The target was a TetR-family transcriptional regulator from Geodermatophilaceae, possibly just one domain of the full protein. Its binding site was a largely nonpolar helical surface, bordered by loops and charged side chains.

Target sequence: MTEPHDHRARRRQATHRRIYTTAMRLFTEHGYDAVTVGHIAAASKVSVPTFYDHFPSKEHIVLPMPEPGEVQQALAAQPEGLSIAERMRVGILAWLGSFQGPDRDELLERWRIVVTTPGLRTRAATFERATAEMVLDVVQPDDRAVVPDVVVNASLSAYTQILVRWAEGEGKVPLEDVAEQVLAALRQL

Starting minibinder, 65 residues in three helices: SERLTSEDRHFLFFAIVANPKNTRLFERLVDEAIEASGDDSSEGRSLAIAEASRLVVREVRRRLA

Co-folded model of the target and the binder:
């Protein structure tokens, strides 16, 4: 007998992928601003409330955010070791490099949408600040001097520039080379 | 080569940033993958990073399970 939880989890994941894939197709065909949540939900054969169960907003399809809290608690910080600047650099490189093959193609298409949609570039800064708050909660539960928050915010701004430059260049320069150029500039701080 | 979910990638990033042991683990795994392949070009480094990323996610999750 198959357990109900295994079936539910598989169905949820399949629905999540269907919504994502449908949205990306519609964005590519019609332009991001022309596509509504209602259009995506209808084309995905889900209700609008079901859409929101998977994505907080239309922009979260192209600018995903991690869930807060659970990751922080599972990854208890160690006070000694590499500087936060080095850990941010390595973390960004690991994250970018984890996109390979079809996943890298999808990342490029998402950032092509971001760079060609006037409002999404502005929204990226909001996502940077939210991510920075999550990082600072994990690394420094207590309030710290200005240096850690400056380093984290600067690193996340550099991350956005890597992807913007890569997408504006249509992916012709390898993502790793663009990342090296941008992060090398940041290391002089 | 297993495909990482968005959740896996976010976990990877925070695991590396939050804990220097994971930062060092990732860097060691990249170096080992490059040594094993003998390819330190941009493409070889990209593949090494991808392998290290999968291994860090698996290892850190295994420790926490």

The binder's first helix lay against the target around V71–L75, R87–F99 and M134–V138. Its second helix covered target L82 and V90, and its third reached Q100, E176 and D177. All structures and binding effects here came from computation, not measurement. Each mutant was built on the best design so far, which I'll call the template, and compared with it.

The first mutation was R9K. Binder R9, in the first helix, lay against target W95, S98 and F99, hydrogen-bonded to S98 and made a salt bridge with D103. Engineered into the template, R9K was predicted to preserve binding, and the template stayed unchanged. Lysine kept the packing and salt bridge but lost the hydrogen bonds, suggesting that those were dispensable.

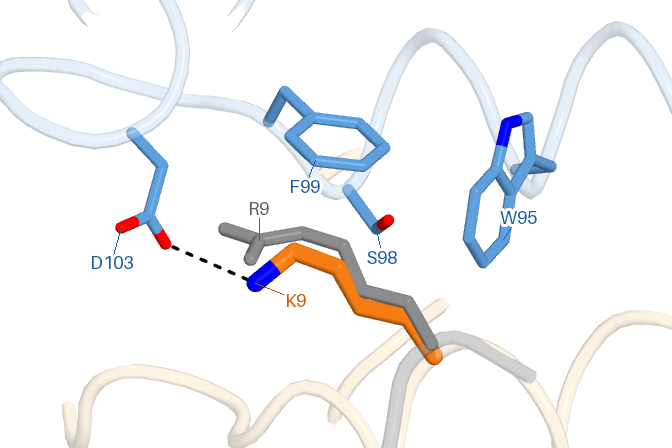
R9K beside target W95, S98, F99 and D103, with the old side chain in gray, the new one in orange and target residues in blue. Throughout, dashed lines are the polar contacts of just the one model drawn; the text counts only contacts that most of the models share.

K21E reversed a charge in the binder's second helix, where lysine only grazed target Q78. It was predicted to make the binder bind better, and this mutant became the template. Glutamate rested against target P79, and binder F11 gained contact with target A74. A snugger fit along this edge may have helped, though no new salt bridge explained the gain.

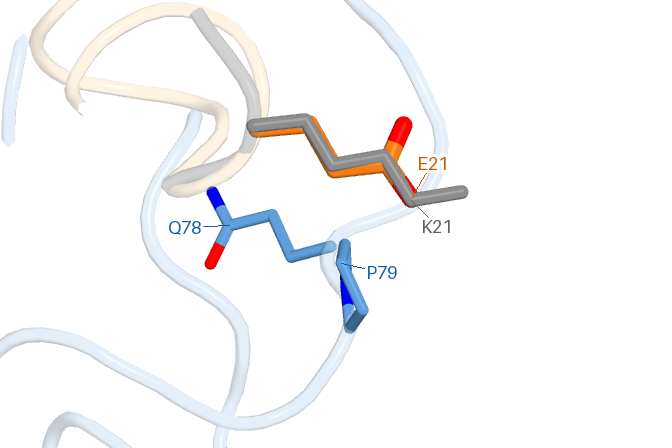
K21E with target Q78 and P79.

R9P replaced the arginine that spanned target W95, S98, F99 and D103. The modelled interaction suffered badly. Proline still touched W95 and F99 but lost S98 and the D103 salt bridge, while binder A18 lost target V138. Since lysine had been tolerated, the likely costs were the missing positive charge and proline's disruption of helical backbone hydrogen bonding.

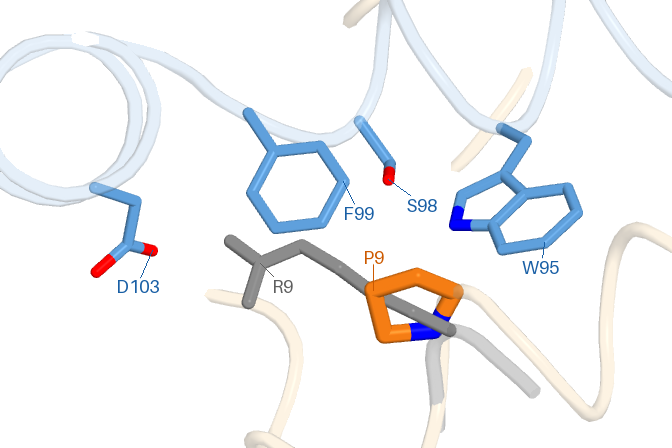
R9P with target W95, S98, F99 and D103.

F26W enlarged a second-helix ring that sat on target V90 and A94. Predicted binding stayed put, and the mutation was not kept. Tryptophan held both contacts and reached target L93, but binder E27 lost its salt bridge to target R89. There seemed to be room for a bigger ring, with no net reward.

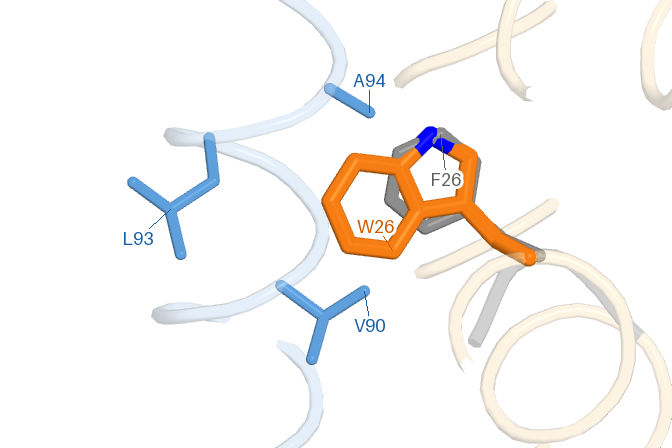
F26W with target V90, L93 and A94.

F14K changed a first-helix phenylalanine nestled among target P66, V71, M134 and V135. Carrying it, the binder was predicted to bind far more weakly than the template. The complex could not be modelled reliably, so the new contacts were unknown. Burying a charge among those nonpolar side chains would probably be costly.

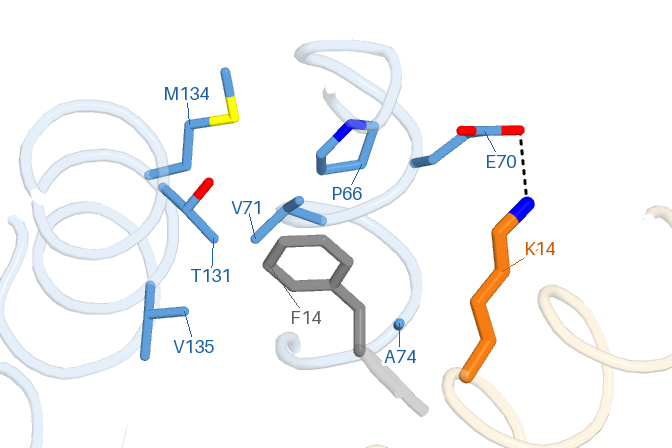
F14K with nearby target residues, including P66, V71, M134 and V135.

P20G removed the proline at the start of the binder's second helix, which touched target Q78 and R87. The mutation tightened predicted binding greatly, giving a new template that carried both K21E and P20G. Binder G20 and A18 each formed backbone-to-backbone hydrogen bonds with target Q78, and binder N19 also hydrogen-bonded to it, although A18 lost target V138. Glycine has the backbone NH that proline lacks, plus more conformational freedom, which probably let this turn settle against the target loop.

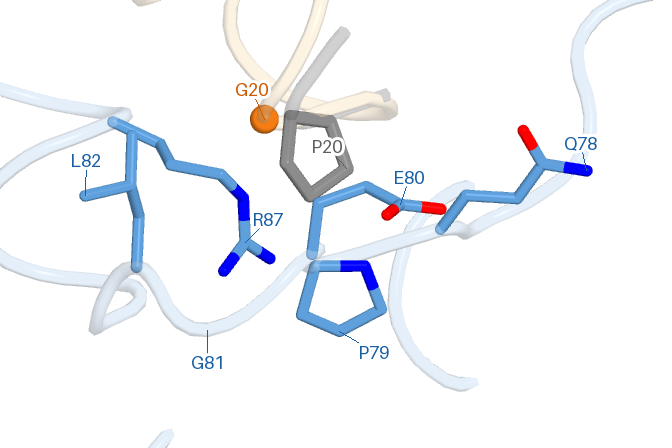
P20G with the target's Q78–L82 loop and R87.

A50G took away a third-helix methyl group that touched target Q100. The binder was predicted to bind no differently, so alanine stayed. Glycine only brushed target G97 and Q100, while binder S53 gained a hydrogen bond to the target A94 backbone and contact with S98. The methyl apparently contributed little, or the new contacts made up for it.

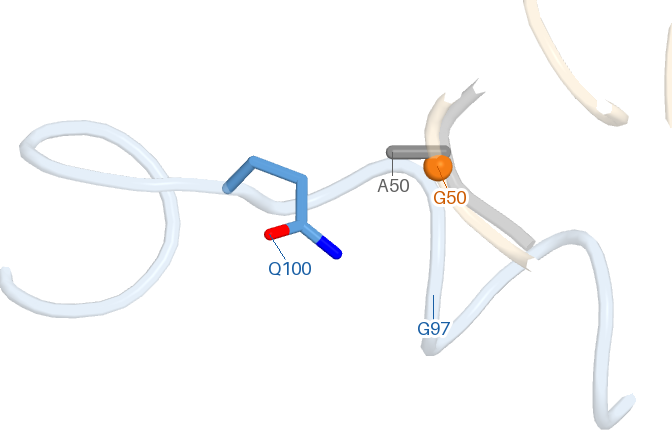
A50G with target G97 and Q100.

S42D altered a third-helix serine that lay against target P174 and hydrogen-bonded to D177. The predicted interaction suffered. Aspartate lost both contacts and put a negative charge next to D177, so it likely traded a hydrogen bond for repulsion.

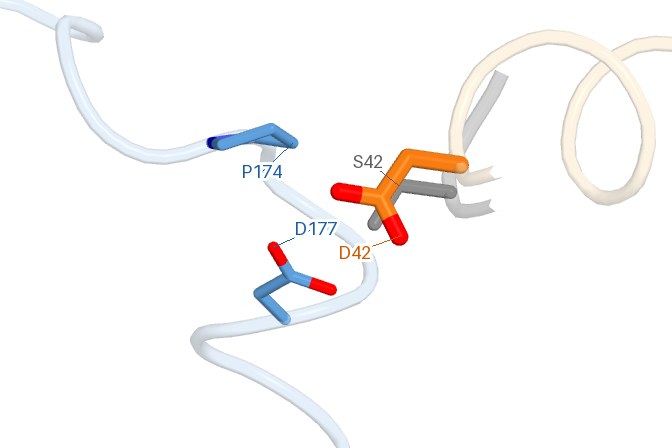
S42D with target P174 and D177.

T23E replaced a second-helix threonine tucked against target L82, R87 and V90. Predicted binding dropped sharply. Glutamate kept R87 and V90 but lost L82 and came close to target E86. The binder shifted, breaking the backbone bonds from its A18 and G20 to target Q78, as well as the bond from its R24 to the target E80 backbone. A longer, acidic side chain seemed to fit poorly here despite the neighboring arginine.

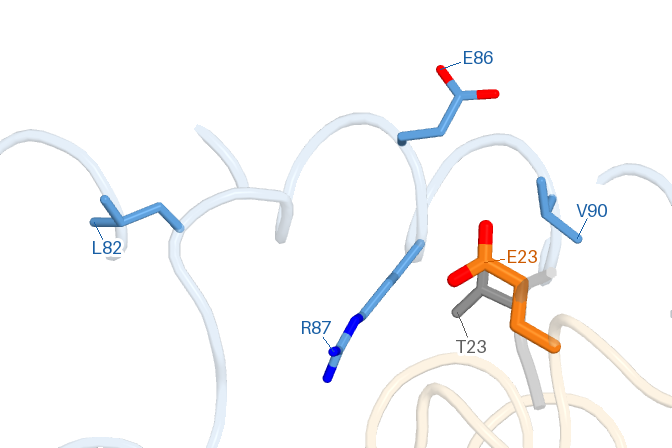
T23E with target L82, E86, R87 and V90.

F11Y added a hydroxyl to a first-helix ring resting on target V71 and L75. With it, the binder formed a much weaker predicted interaction than the template did. Tyrosine kept both contacts and binder S53 picked up target A94 and S98, but hydrogen bonds were lost from binder N19, R24 and S46 to target Q78, E80 and Q100, respectively. The hydroxyl may have unsettled the fit, though the local contacts did not explain so large a loss.

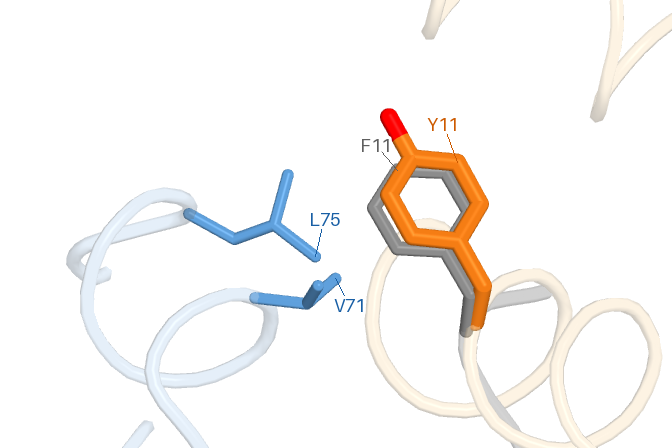
F11Y with target V71 and L75.

A18I added bulk at the end of the binder's first helix, where alanine's backbone hydrogen-bonded to that of target Q78. It was predicted to loosen binding severely. The binder moved, and isoleucine found no stable partner. Binder F13 lost target M88 and V135, and binder V17 lost its backbone hydrogen bond to target R87. A branched side chain was probably too large for this close approach.

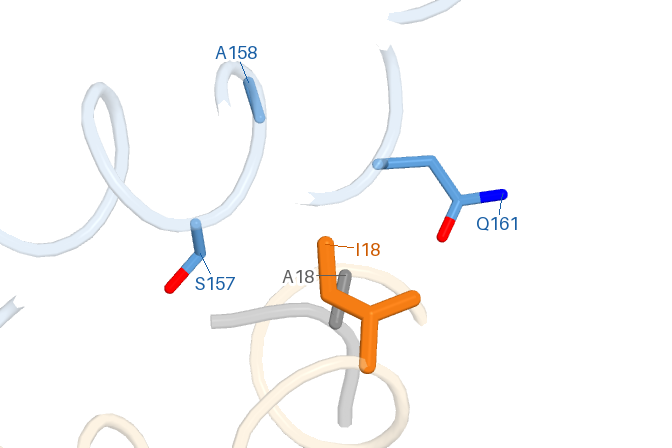
A18I with target S157, A158 and Q161, the old binder overlaid on the new pose.

F13L changed the first-helix ring seated among target M88, G91, I92, W95 and V135. The binder was predicted to bind far worse. Leucine retained only G91 and W95, and new contacts from binder V17 and S53 to target V139 and A94 did not compensate. Leucine is hydrophobic too, but it apparently lacked the reach and shape to fill this pocket.

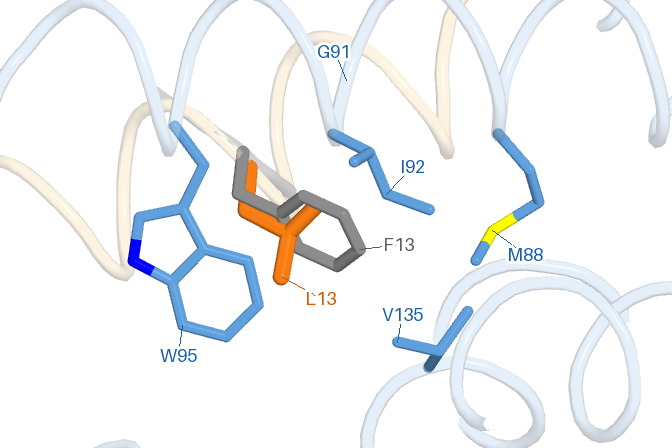
F13L with target M88, G91, I92, W95 and V135.

F26V put a small branched side chain in place of the ring covering target V90 and A94. The computed interaction suffered heavily, and no dependable binding arrangement emerged. Given that tryptophan had been tolerated, this position probably needed a large side chain to span the surface. Valine's low helix propensity may have added to the cost.

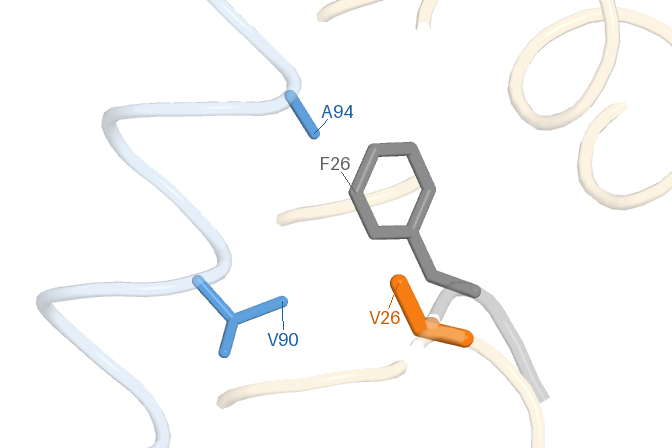
F26V with target V90 and A94, the variant overlaid on the template's pose.

A50F returned to the binder alanine beside target Q100. Expected binding held level, and the template was retained. Phenylalanine touched target S98 as well as Q100, and binder L4 also reached S98. With glycine and phenylalanine both tolerated, this looked like an open rim position where extra contact counted for little.

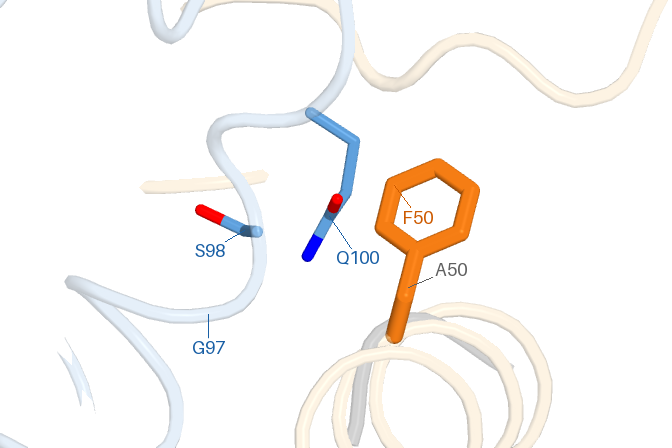
A50F with target G97, S98 and Q100.

L64I altered a leucine near the binder's C-terminus that just skimmed target A74 and L75. The mutant's predicted binding matched the template's, and it was not carried forward. Isoleucine settled against A74, but this similar side chain was probably too peripheral to matter.

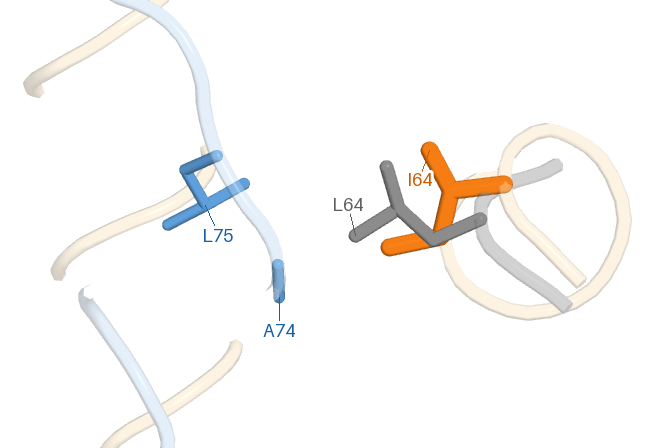
L64I with target A74 and L75.

S46L replaced a third-helix serine that hydrogen-bonded to target Q100 and E176 through its side chain and to Q100 through its backbone. The mutation loosened predicted binding. Leucine kept the backbone bond and still touched E176, but the side-chain hydrogen bonds were gone. Nonpolar contact seemed a poor substitute for a hydroxyl at this polar edge.

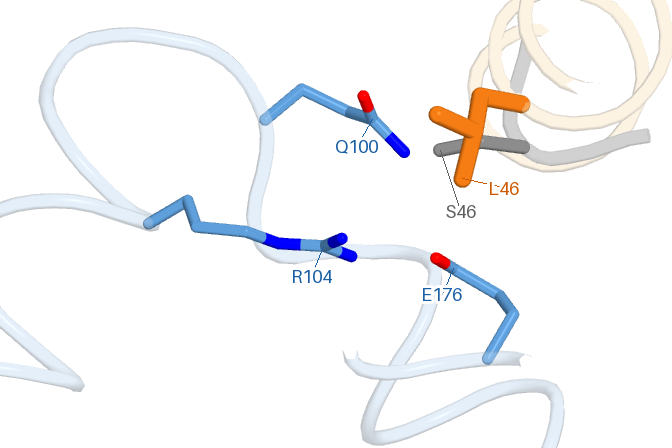
S46L with target Q100, R104 and E176.

F13Y added a hydroxyl to the binder ring enclosed by target M88, G91, I92, W95 and V135. It made predicted binding much worse, leaving no trustworthy model of the complex. The pocket likely had neither room nor a partner for the hydroxyl. Taken with F13L, this suggested a close match to phenylalanine's size and nonpolar character.

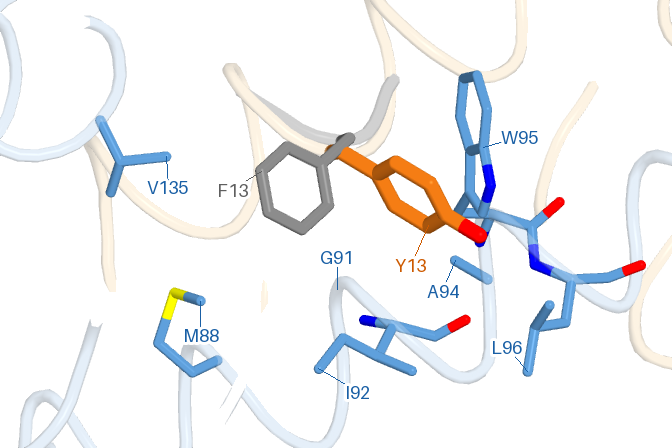
F13Y with target residues including M88, G91, I92, W95 and V135, the variant overlaid on the template's pose.

R24E reversed the charge of a second-helix arginine that hydrogen-bonded to the target E80 backbone and lay against L82. The modelled interaction was greatly weakened. Glutamate kept L82 but lost the E80 bond, and the hydrogen bonds from binder A18, N19 and G20 to target Q78 disappeared too. Glutamate cannot donate to a backbone carbonyl as arginine can, so R24 had probably helped hold the whole loop against the binder.

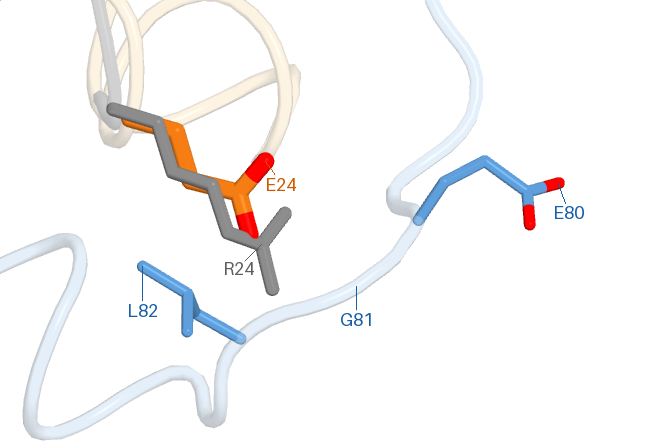
R24E with target E80, G81 and L82.

The best design overall carried just P20G and K21E, and it was predicted to bind far better than the start, with a confidently modelled interface. In it, binder E21 sat against the like-charged target E80, so its earlier benefit should not be read as charge complementarity.

Final sequence: SERLTSEDRHFLFFAIVANGENTRLFERLVDEAIEASGDDSSEGRSLAIAEASRLVVREVRRRLA

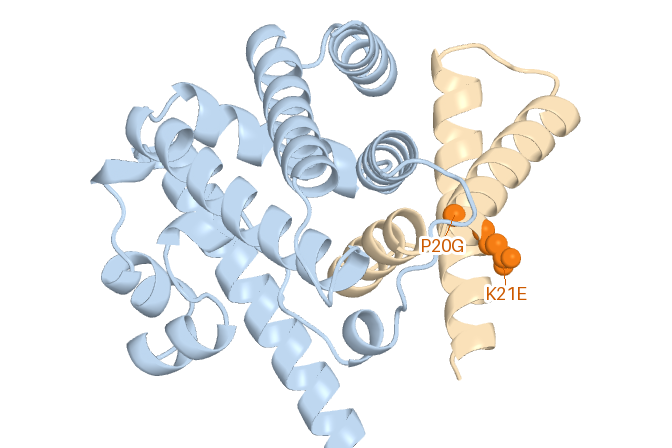
The final complex, with the target in pale blue, the binder in pale orange and the side chains changed from the start as orange spheres.

For this target, the predictions favored an aromatic core: phenylalanine at binder position 13 in the pocket around target M88, I92 and W95, at 14 against M134 and V135, and at 11 against V71 and L75. Binder position 26 needed a large ring, phenylalanine or tryptophan, over target V90 and A94.

They also favored a close fit to the target's Q78–L82 loop, with a small alanine at binder position 18, glycine at 20, a compact threonine at 23 and arginine at 24. Glutamate was preferred to lysine at 21, for less clear reasons. At the polar edges, binder position 9 suited arginine or lysine facing target D103, and serines at 42 and 46 supplied hydrogen bonds to target D177, Q100 and E176. Binder positions 50 and 64 tolerated the changes tried without improving.

The changes to avoid, by these predictions, were hydroxyls on binder rings 11 and 13, a charge at 14, smaller side chains at 13 or 26, bulk at 18, proline at 9 or 20, leucine at 46, and acids at 23, 24 or 42, where the target already presented negative charge nearby.